# Designing a minibinder against a Brevundimonas DUF159 family protein

The target is a DUF159 family protein from Brevundimonas.

Target sequence: MPFEWQDGRIPNDLGPKPSLKIRDLGLVVRLNGGRLVGSMSPWAWSAPNGKPVFNFRSEGRDFAGSDRVLILATGFYEHSTPRKPGVKLMDRFFFTMRDQPWHWIAGIVKDGCFSILTTEPGLDIAPFHKRSVVPLAPTDGVEWLTLSRDEAEIFAPLPENTLEVRVIRRDGIQRAADPAKPVPADEGGLLQGL

Starting minibinder sequence: MTEKEAIEKLKKLIEILKKENDPKYEEPIKQLAEVIEKLQDKEIKKDPKKYRRARAQVISTGFKLVAKNPFFPELQKISNELKEYYLKQL

A model of the two together, with the target as the first chain:
Amino acid sequence: MPFEWQDGRIPNDLGPKPSLKIRDLGLVVRLNGGRLVGSMSPWAWSAPNGKPVFNFRSEGRDFAGSDRVLILATGFYEHSTPRKPGVKLMDRFFFTMRDQPWHWIAGIVKDGCFSILTTEPGLDIAPFHKRSVVPLAPTDGVEWLTLSRDEAEIFAPLPENTLEVRVIRRDGIQRAADPAKPVPADEGGLLQGL
Amino acid sequence: MTEKEAIEKLKKLIEILKKENDPKYEEPIKQLAEVIEKLQDKEIKKDPKKYRRARAQVISTGFKLVAKNPFFPELQKISNELKEYYLKQL
């Protein structure tokens, strides 16, 4: 049994987690039989051309028939190409939801694997990355699972000051301690948040 | 359960929350009243997307009420019955 779930409650022992990589198992939560049910699912399904789908753009899509899930996170990483020429290591940023010890990230499952939805970035993310995950406050996750709010509202850019950012690395220089013990990521565009 | 019975349970839920006379229930009561109006609105019921969203709003409100009120058995029972009924409709 991977985890204990109770209706509408999440265990208080969900602290910071190691970063996930493509194909790592992540905890996903879905609505099943009137209950919130957690399971472990690999990150990324295979597209018809064989390539992994670890991010899925939300624009122009209808998710009513999708296997909607929530990914549990204490924060998420974004990476970008450094501005300084000759630097090999990607810039690395860690985002957390202000005044929340944890949050959801909206996703879907296909073929037993999850992908994280992306949307246009809000003001907290835009200076650092051109796409955003869809973080949801603990109380708002069920709105994604049920689509009780319009998809346009769920995927709207977050209001300014919803997220805090820590610049971990910029232009090859460590700027702050990394809150997790991640394997260094030189893979631009990857989303890590557990 | 029929939808008429489900709407009566929604009204009962509002009554239970009002009897608590606690300001923290003012917003849930408003949300429940609004969703009852949507579920009975002929134009919303003709629009499959709007009607689905109204039914989904009962479910999400039920989850929130159950989570925030773990020691309120009557609220728990009615909220869970409503959640189960409308989940079958989605």

All structures and binding effects here are computed predictions, and it would take experiments to confirm them.

## 1. Arg52His/Pro73Lys

True or false: the Arg52His/Pro73Lys design is predicted to bind less tightly than the starting one.

Prediction: True, far less tightly.

Arg52, on the binder's fourth helix, hydrogen bonds to the backbone of target Thr146, despite lying near the target's positively charged Arg68. Binder Pro73, on helix 5, has no stable contact. The mutant finds no convincing position on the target. Histidine may be too short to keep the hydrogen bond, though either mutation could be responsible. The starting sequence remains the working design.

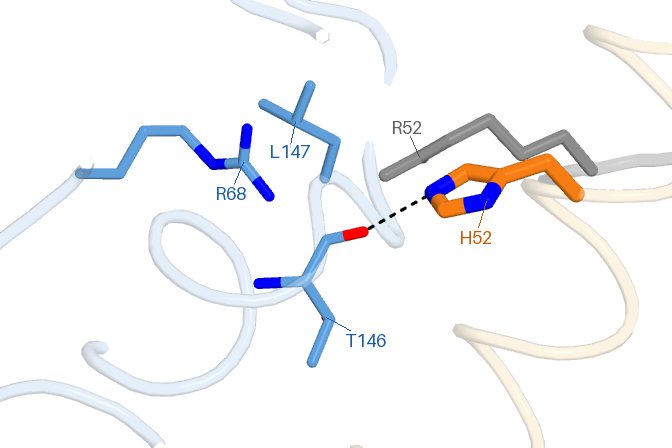
Arg52His beside target Arg68, Thr146 and Leu147, with the old side chain gray, the new one orange and target residues blue. The close-ups each come from a single predicted structure, whose polar contacts are dashed; the text follows the consensus of the predictions, so the two can differ.

## 2. Ala56Leu/Leu87Ile

Does Ala56Leu/Leu87Ile make this a weaker predicted binder?

Prediction: Yes, much weaker.

The binder's Ala56, on helix 4, rests against target Thr146 and Ser148, while its Leu87, on helix 5, meets target Leu31 and Gly34. With both replaced, no reliable complex emerges. Leucine could overcrowd the space that alanine fills, but its effect is not separated from that of the isoleucine.

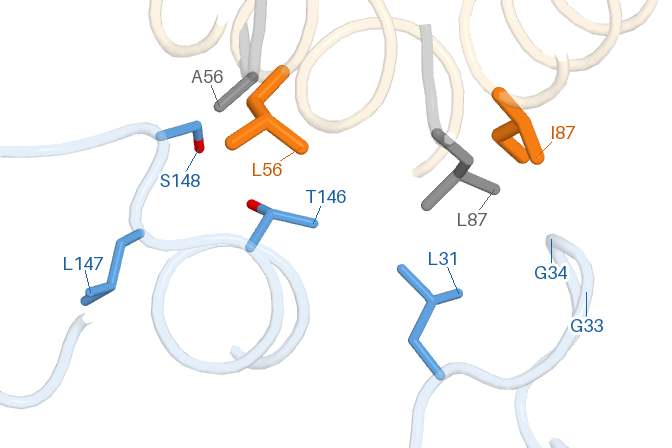
Ala56Leu/Leu87Ile with target residues including Leu31, Gly34, Thr146 and Ser148.

## 3. Arg53Gly/Ile59Met/Phe63Gln

Can you tell whether Arg53Gly/Ile59Met/Phe63Gln improves or worsens predicted binding?

Prediction: It worsens it sharply.

All three sit on binder helix 4. Arg53 touches target Ser148 and forms a salt bridge with target Asp150, Ile59 leans on target Thr146, and Phe63 covers the target's Leu31, Leu36 and Val142. The mutant's placement is uncertain. Polar glutamine probably suits that hydrophobic patch poorly, and glycine may loosen the helix.

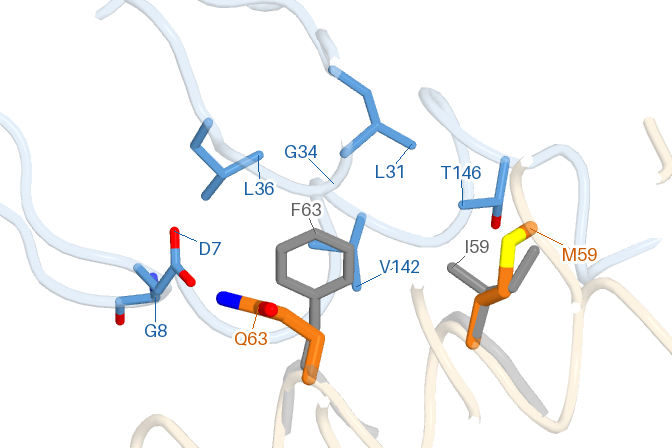
Phe63Gln and Ile59Met, overlaid on the working design's pose, near target Leu31, Leu36, Val142 and Thr146.

## 4. Ala56Thr/Phe63Ile/Leu90Asn

True or false: Ala56Thr/Phe63Ile/Leu90Asn is expected to loosen the working design's hold on the target.

Prediction: True, by a wide margin.

Binder Leu90, at the chain's end, only grazes target Thr146, so the more closely engaged Ala56 and Phe63 are likelier causes. Threonine and isoleucine both branch near the backbone, which may fit awkwardly on this helix face. There is no dependable bound structure in which to check that.

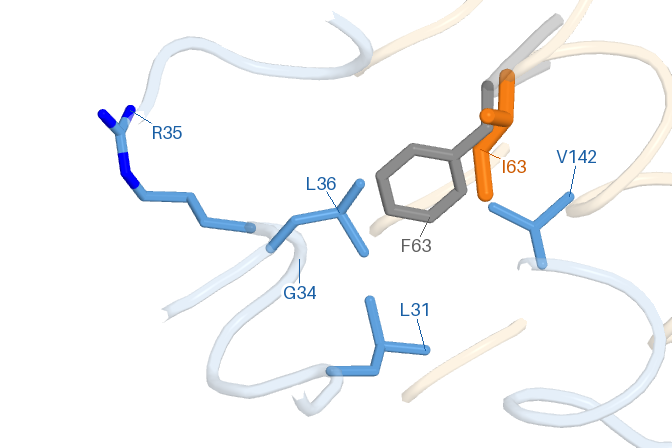
Phe63Ile, placed on the working design's pose, with target Leu31, Leu36 and Val142.

## 5. Arg53Asp/Phe63Trp

Does Arg53Asp/Phe63Trp weaken the modelled binding?

Prediction: Yes, greatly.

Aspartate puts a negative charge where binder Arg53 pairs with target Asp150, so attraction may become repulsion. Tryptophan keeps binder position 63 aromatic but could be too large for the patch around target Leu36. Both are inferences, since this design does not settle into a clear binding mode.

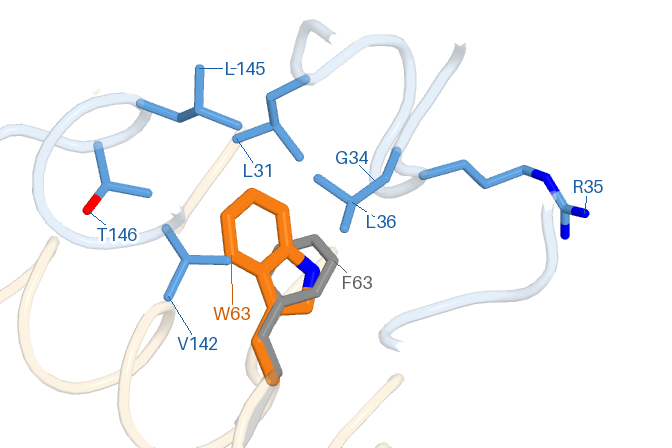
Phe63Trp, superimposed on the working design's pose, near target Leu31, Leu36, Val142 and Leu145.

## 6. Ala33Glu/Lys83Ile/Leu87Val

Is Ala33Glu/Lys83Ile/Leu87Val expected to improve or worsen binding?

Prediction: Neither; it looks neutral.

On binder helix 5, Ile83 sits against target Gly34, which lysine only brushes. Val87 keeps contact with target Gly34 but trades Leu31 for Gly33. Binder position 33, on helix 2, has no lasting contact either way. The salt bridge from binder Arg53 to target Asp150 disappears, suggesting that it is dispensable. These mutations are not kept.

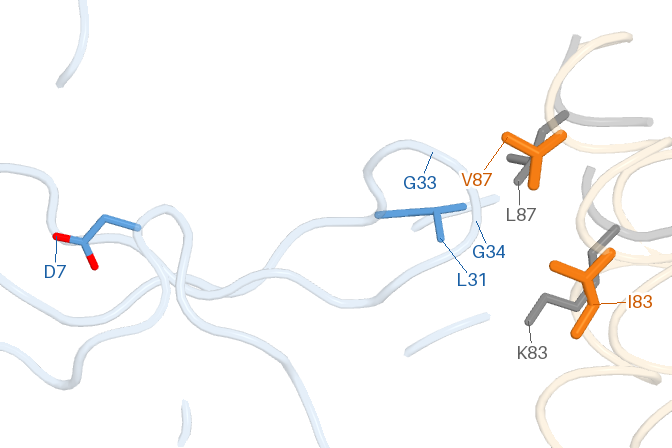
Leu87Val and Lys83Ile beside target Asp7, Leu31, Gly33 and Gly34.

## 7. Arg53Tyr/Leu87His

True or false: the Arg53Tyr/Leu87His design has lower predicted affinity than the working design.

Prediction: True, much lower.

Tyrosine replaces the flexible binder arginine beside target Ser148 and Asp150, and histidine replaces the leucine against target Leu31 and Gly34. The binder can no longer be placed with confidence. Rigid rings may adapt poorly to these surfaces, though which one matters more is unresolved.

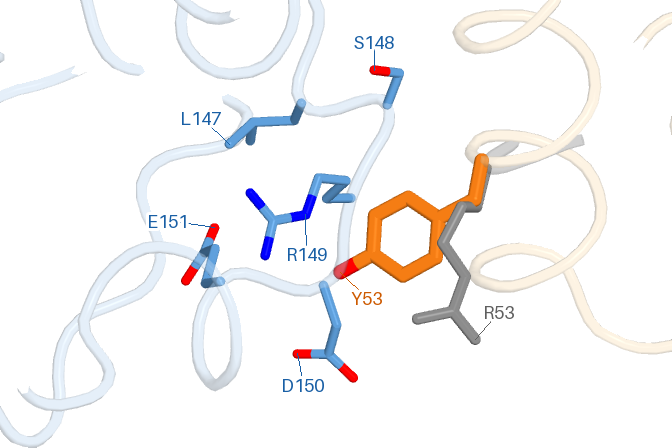
Arg53Tyr alongside target Leu147 through Glu151.

## 8. Glu43Asp/Arg53Glu/Gln57Glu

Does Glu43Asp/Arg53Glu/Gln57Glu give a weaker predicted binder?

Prediction: Yes, a far weaker one.

Binder Gln57, one helical turn from Arg53, touches target Ser148 and hydrogen bonds to its backbone. Binder Glu43, on helix 3, makes no consistent contact. The mutant yields no trustworthy complex, perhaps because glutamates at 53 and 57 gather negative charge near the target loop carrying Asp150.

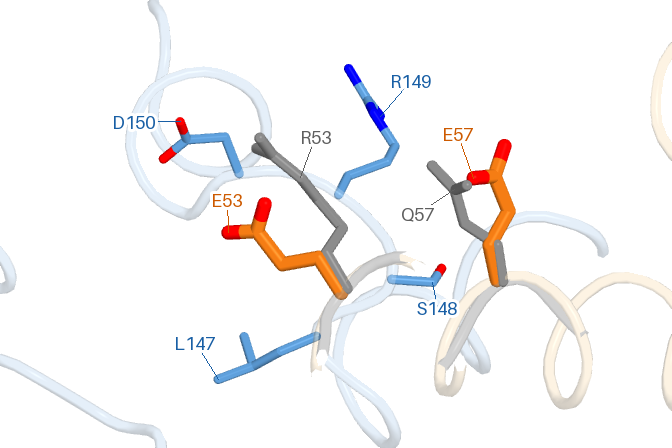
Arg53Glu and Gln57Glu, overlaid on the working design's pose, facing target Leu147 through Asp150.

## 9. Gln57Glu/Phe63Ile

Can you tell whether Gln57Glu/Phe63Ile helps or hurts computed binding?

Prediction: It hurts it badly.

The bound arrangement again becomes uncertain. Unlike binder Gln57, a charged glutamate side chain cannot donate a hydrogen bond, which may break the link to target Ser148. Isoleucine probably covers less of target Leu31, Leu36 and Val142 than phenylalanine does. As in design 4, however, Phe63Ile is not tested alone.

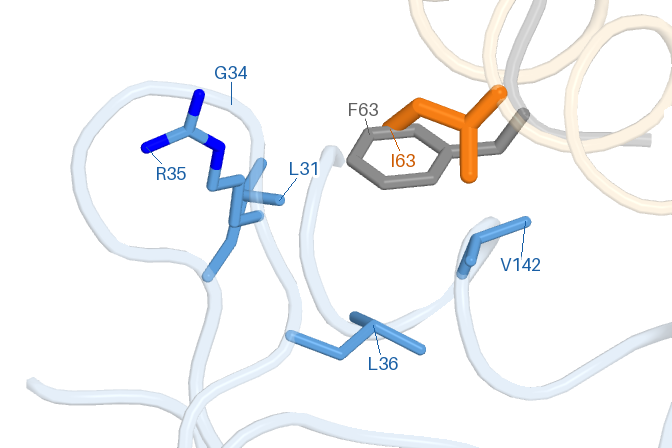
Phe63Ile with target Leu31, Gly34, Arg35, Leu36 and Val142.

## 10. Leu10Ile/Lys83Leu

True or false: Leu10Ile/Lys83Leu is modelled to bind less tightly than the working design.

Prediction: True, and the drop is large.

Binder Leu10, on helix 1, has no regular contact with the target, and Lys83 only skims target Gly34. Yet the mutant has no well-defined place on the target. The contacts do not explain this, especially as design 6 accommodates isoleucine at 83.

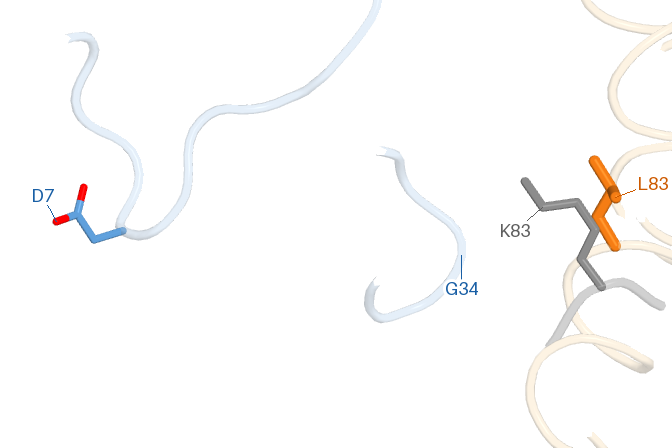
Lys83Leu near target Asp7 and Gly34.

## 11. Arg52Val/Arg53Thr

Is Arg52Val/Arg53Thr expected to make the binder weaker?

Prediction: Yes, much weaker.

Between them, these binder arginines reach the target's Thr146 backbone, Ser148 and Asp150. With valine and threonine in their place, no credible complex forms. The short, branched side chains probably cannot span the same distance, and both are less comfortable in a helix.

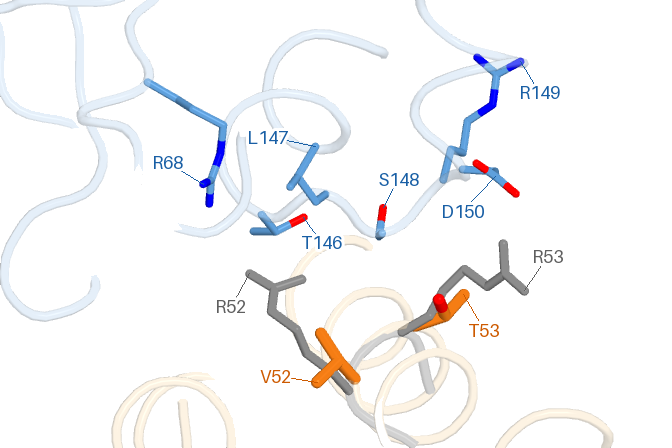
Arg52Val/Arg53Thr, placed on the working design's pose, with target Arg68 and Thr146 through Asp150.

## 12. Arg53Tyr/Lys83Arg

Does Arg53Tyr/Lys83Arg improve or worsen predicted binding?

Prediction: It worsens it severely.

Lys83Arg is a conservative swap where the binder scarcely meets target Gly34, while tyrosine again displaces the arginine next to target Ser148 and Asp150. As in design 7, the binder's position is unresolved. The repeat casts suspicion on tyrosine without isolating it.

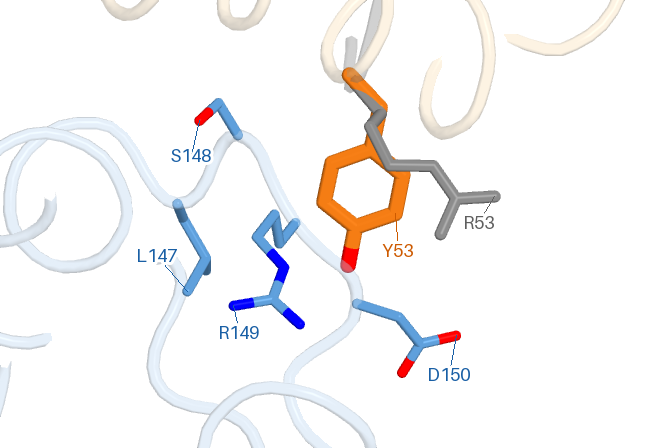
Arg53Tyr beside target Leu147, Ser148, Arg149 and Asp150.

## 13. Val35Leu/Leu87Val

True or false: the Val35Leu/Leu87Val design is predicted to bind less tightly than the working design.

Prediction: False; it binds more tightly.

Binder Val87 keeps leucine's contacts with target Leu31 and Gly34 and adds Gly33, while binder Phe63 now also touches target Arg35. Leu35, on binder helix 2, has no persistent target contact but might adjust the binder's own packing. Leu87Val also appears in the neutral design 6, so it cannot take sole credit. Both mutations enter the working design.

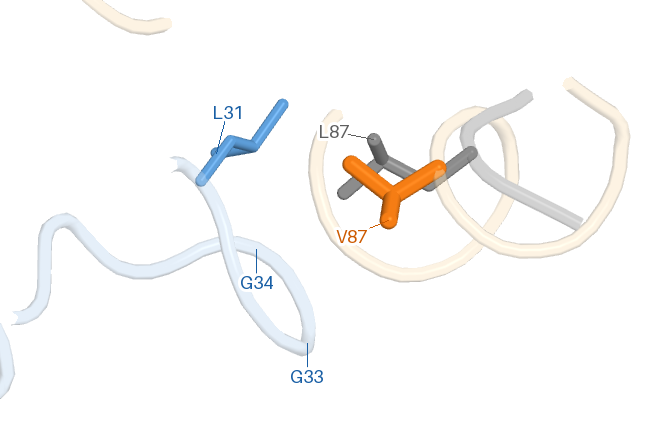
Leu87Val with target Leu31, Gly33 and Gly34.

## 14. Ile59Val/Phe63Met/Val87Glu

Does Ile59Val/Phe63Met/Val87Glu make this a weaker predicted binder?

Prediction: No, binding is essentially unchanged.

Binder Val59 still meets target Thr146. Met63 loses target Arg35 but retains Leu31, Leu36 and Val142, suggesting that a flexible hydrophobic chain can stand in for the ring. Glu87 stays against target Leu31 and Gly33 and adds hydrogen bonds to the Gly33 and Gly34 backbone. Binder Ser60 and Lys64 also pick up contact with target Val142. With no net gain, the working design stays as it is.

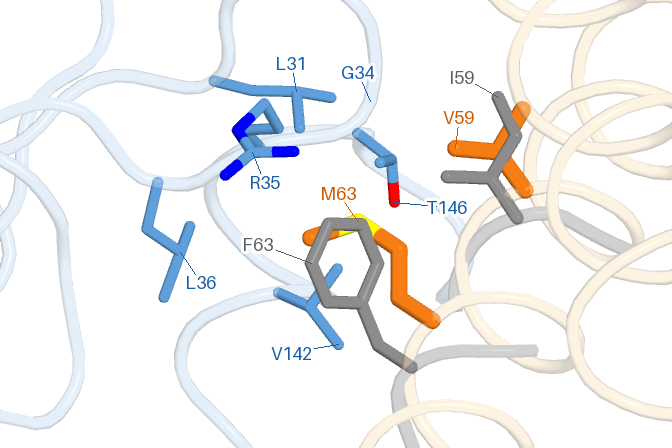
Phe63Met and Ile59Val near target Leu31, Arg35, Leu36, Val142 and Thr146.

## 15. Gln40Glu/Arg55Lys

Can you tell whether Gln40Glu/Arg55Lys improves or worsens modelled binding?

Prediction: It improves it.

Neither binder position 40, on helix 2, nor 55, on helix 4, holds a stable target contact before or after. The contacts offer no explanation, although an indirect effect through the binder's fold or charge is possible. Both mutations are carried forward.

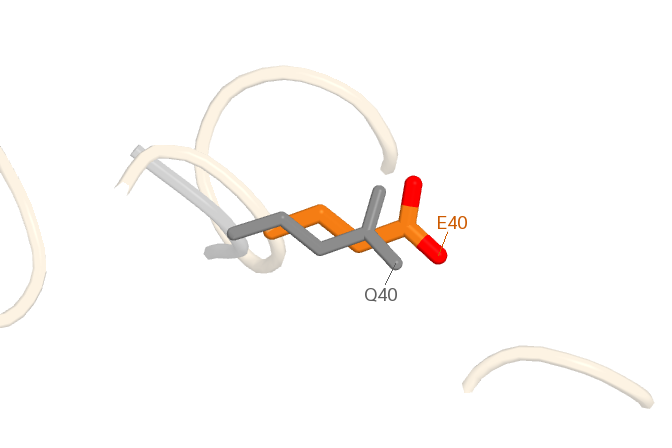
Gln40Glu, with no target residue close enough to show.

## 16. Asn69Ser/Asn80Asp/Gln89Lys

True or false: Asn69Ser/Asn80Asp/Gln89Lys lowers the working design's computed affinity.

Prediction: False; it raises it.

Binder position 69 lies in a loop, and 80 and 89 are on helix 5. None engages the target consistently in either design. The only contact change is that binder Phe63 comes away from target Gly34, which does not account for the gain. All three mutations join the working design.

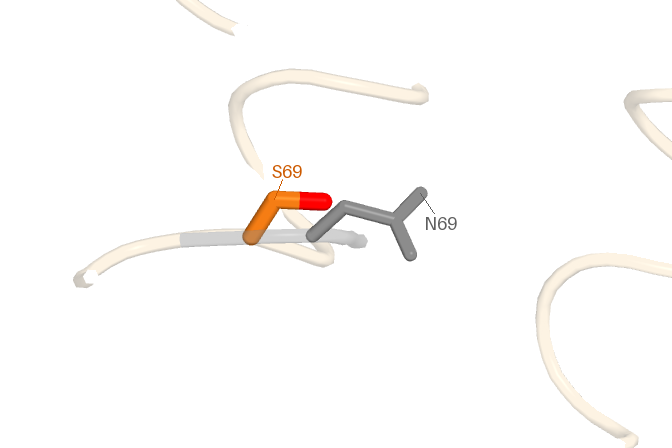
Asn69Ser, with no target residue near enough to appear.

## 17. Arg53Leu/Val87Gln

Does Arg53Leu/Val87Gln weaken predicted binding?

Prediction: No, it stays about the same.

By now, binder Arg53 hydrogen bonds to the target's Leu147 backbone and lies against Ser148 and Arg149. Leucine keeps only the Ser148 contact. Where binder Val87 touches target Leu31 and Gly34, glutamine rests on Leu31 and Asn32 and hydrogen bonds to the backbone of Leu31, Gly33 and Gly34. Binder Phe63 and Lys83 also gain contact with target Gly34, and binder Glu84 with target Gly33. These gains may offset the losses at 53. Neither mutation is kept.

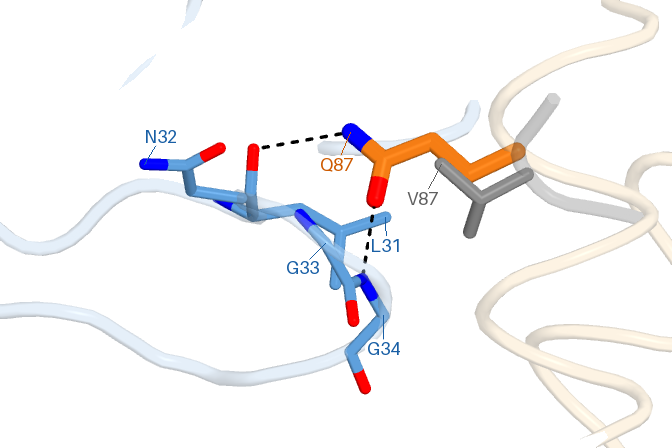
Val87Gln beside target Leu31, Asn32, Gly33 and Gly34.

## 18. Arg52Asp/Ala56Ser

Is Arg52Asp/Ala56Ser expected to improve or worsen binding?

Prediction: It worsens it greatly.

Aspartate might seem a natural partner for target Arg68, but binder Asp52 makes no stable contact, and arginine's hydrogen bond to the target's Thr146 backbone is gone. Binder Ser56 bonds to that backbone itself and keeps alanine's contacts with target Thr146 and Ser148. Elsewhere, binder Lys64 gains packing against target Val142 and Glu143, while binder Val87 loses target Leu31. Losing arginine's reach is a plausible cause, though serine may contribute. Both mutations are left behind.

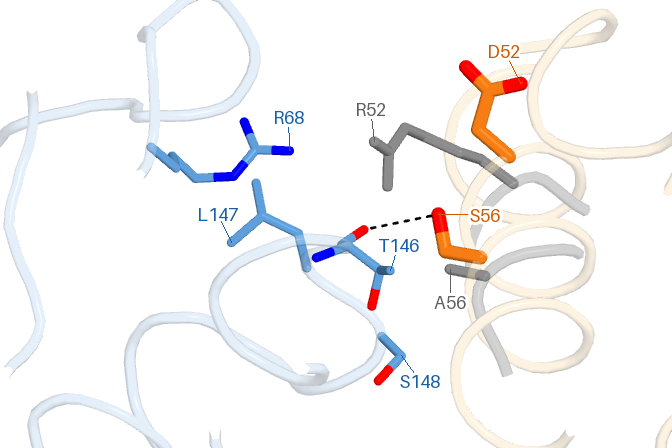
Arg52Asp/Ala56Ser with target Arg68, Thr146, Leu147 and Ser148.

## The final design

The best overall is design 16, which is predicted to bind far better than the start. It carries Val35Leu/Gln40Glu/Arg55Lys/Asn69Ser/Asn80Asp/Leu87Val/Gln89Lys.

Final sequence: MTEKEAIEKLKKLIEILKKENDPKYEEPIKQLAELIEKLEDKEIKKDPKKYRRAKAQVISTGFKLVAKSPFFPELQKISDELKEYYVKKL

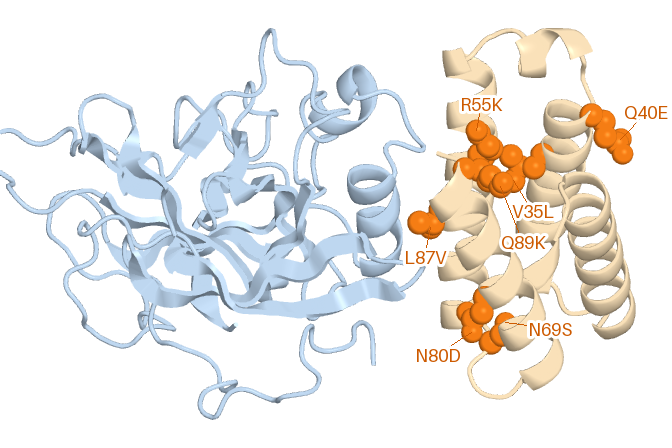
The whole final complex, with the target pale blue, the binder pale orange and side chains that differ from the start as orange spheres.

## What this target wants from a binder

The predictions favor preserving the contact face of binder helix 4. Along the target's Thr146 to Arg149 stretch, that means long hydrogen-bonding side chains at binder Arg52, Arg53 and Gln57, small ones at Ala56 and Ser60, and a hydrophobic one at Ile59. Further along, binder Phe63 covers target Leu31, Arg35, Leu36 and Val142, and positively charged Lys64 pairs with target Glu143. Leucine at binder position 53, valine at 59 and methionine at 63 appear tolerable in the combinations tried.

On helix 5, the favored design sets Val87 against target Leu31 and Gly34. Glutamate and glutamine, which bond to the target backbone there, both appear in neutral designs. Every other retained mutation lacks a steady target contact, so positions outside the interface also deserve attention.

The predictions disfavor designs that replace binder Arg52, enlarge Ala56, put acidic residues at 53 or 57, put glycine, threonine or tyrosine at 53, or swap Phe63 for glutamine, isoleucine or tryptophan. Each of these comes paired with other mutations, so treat them as patterns to avoid whose individual effects remain untested.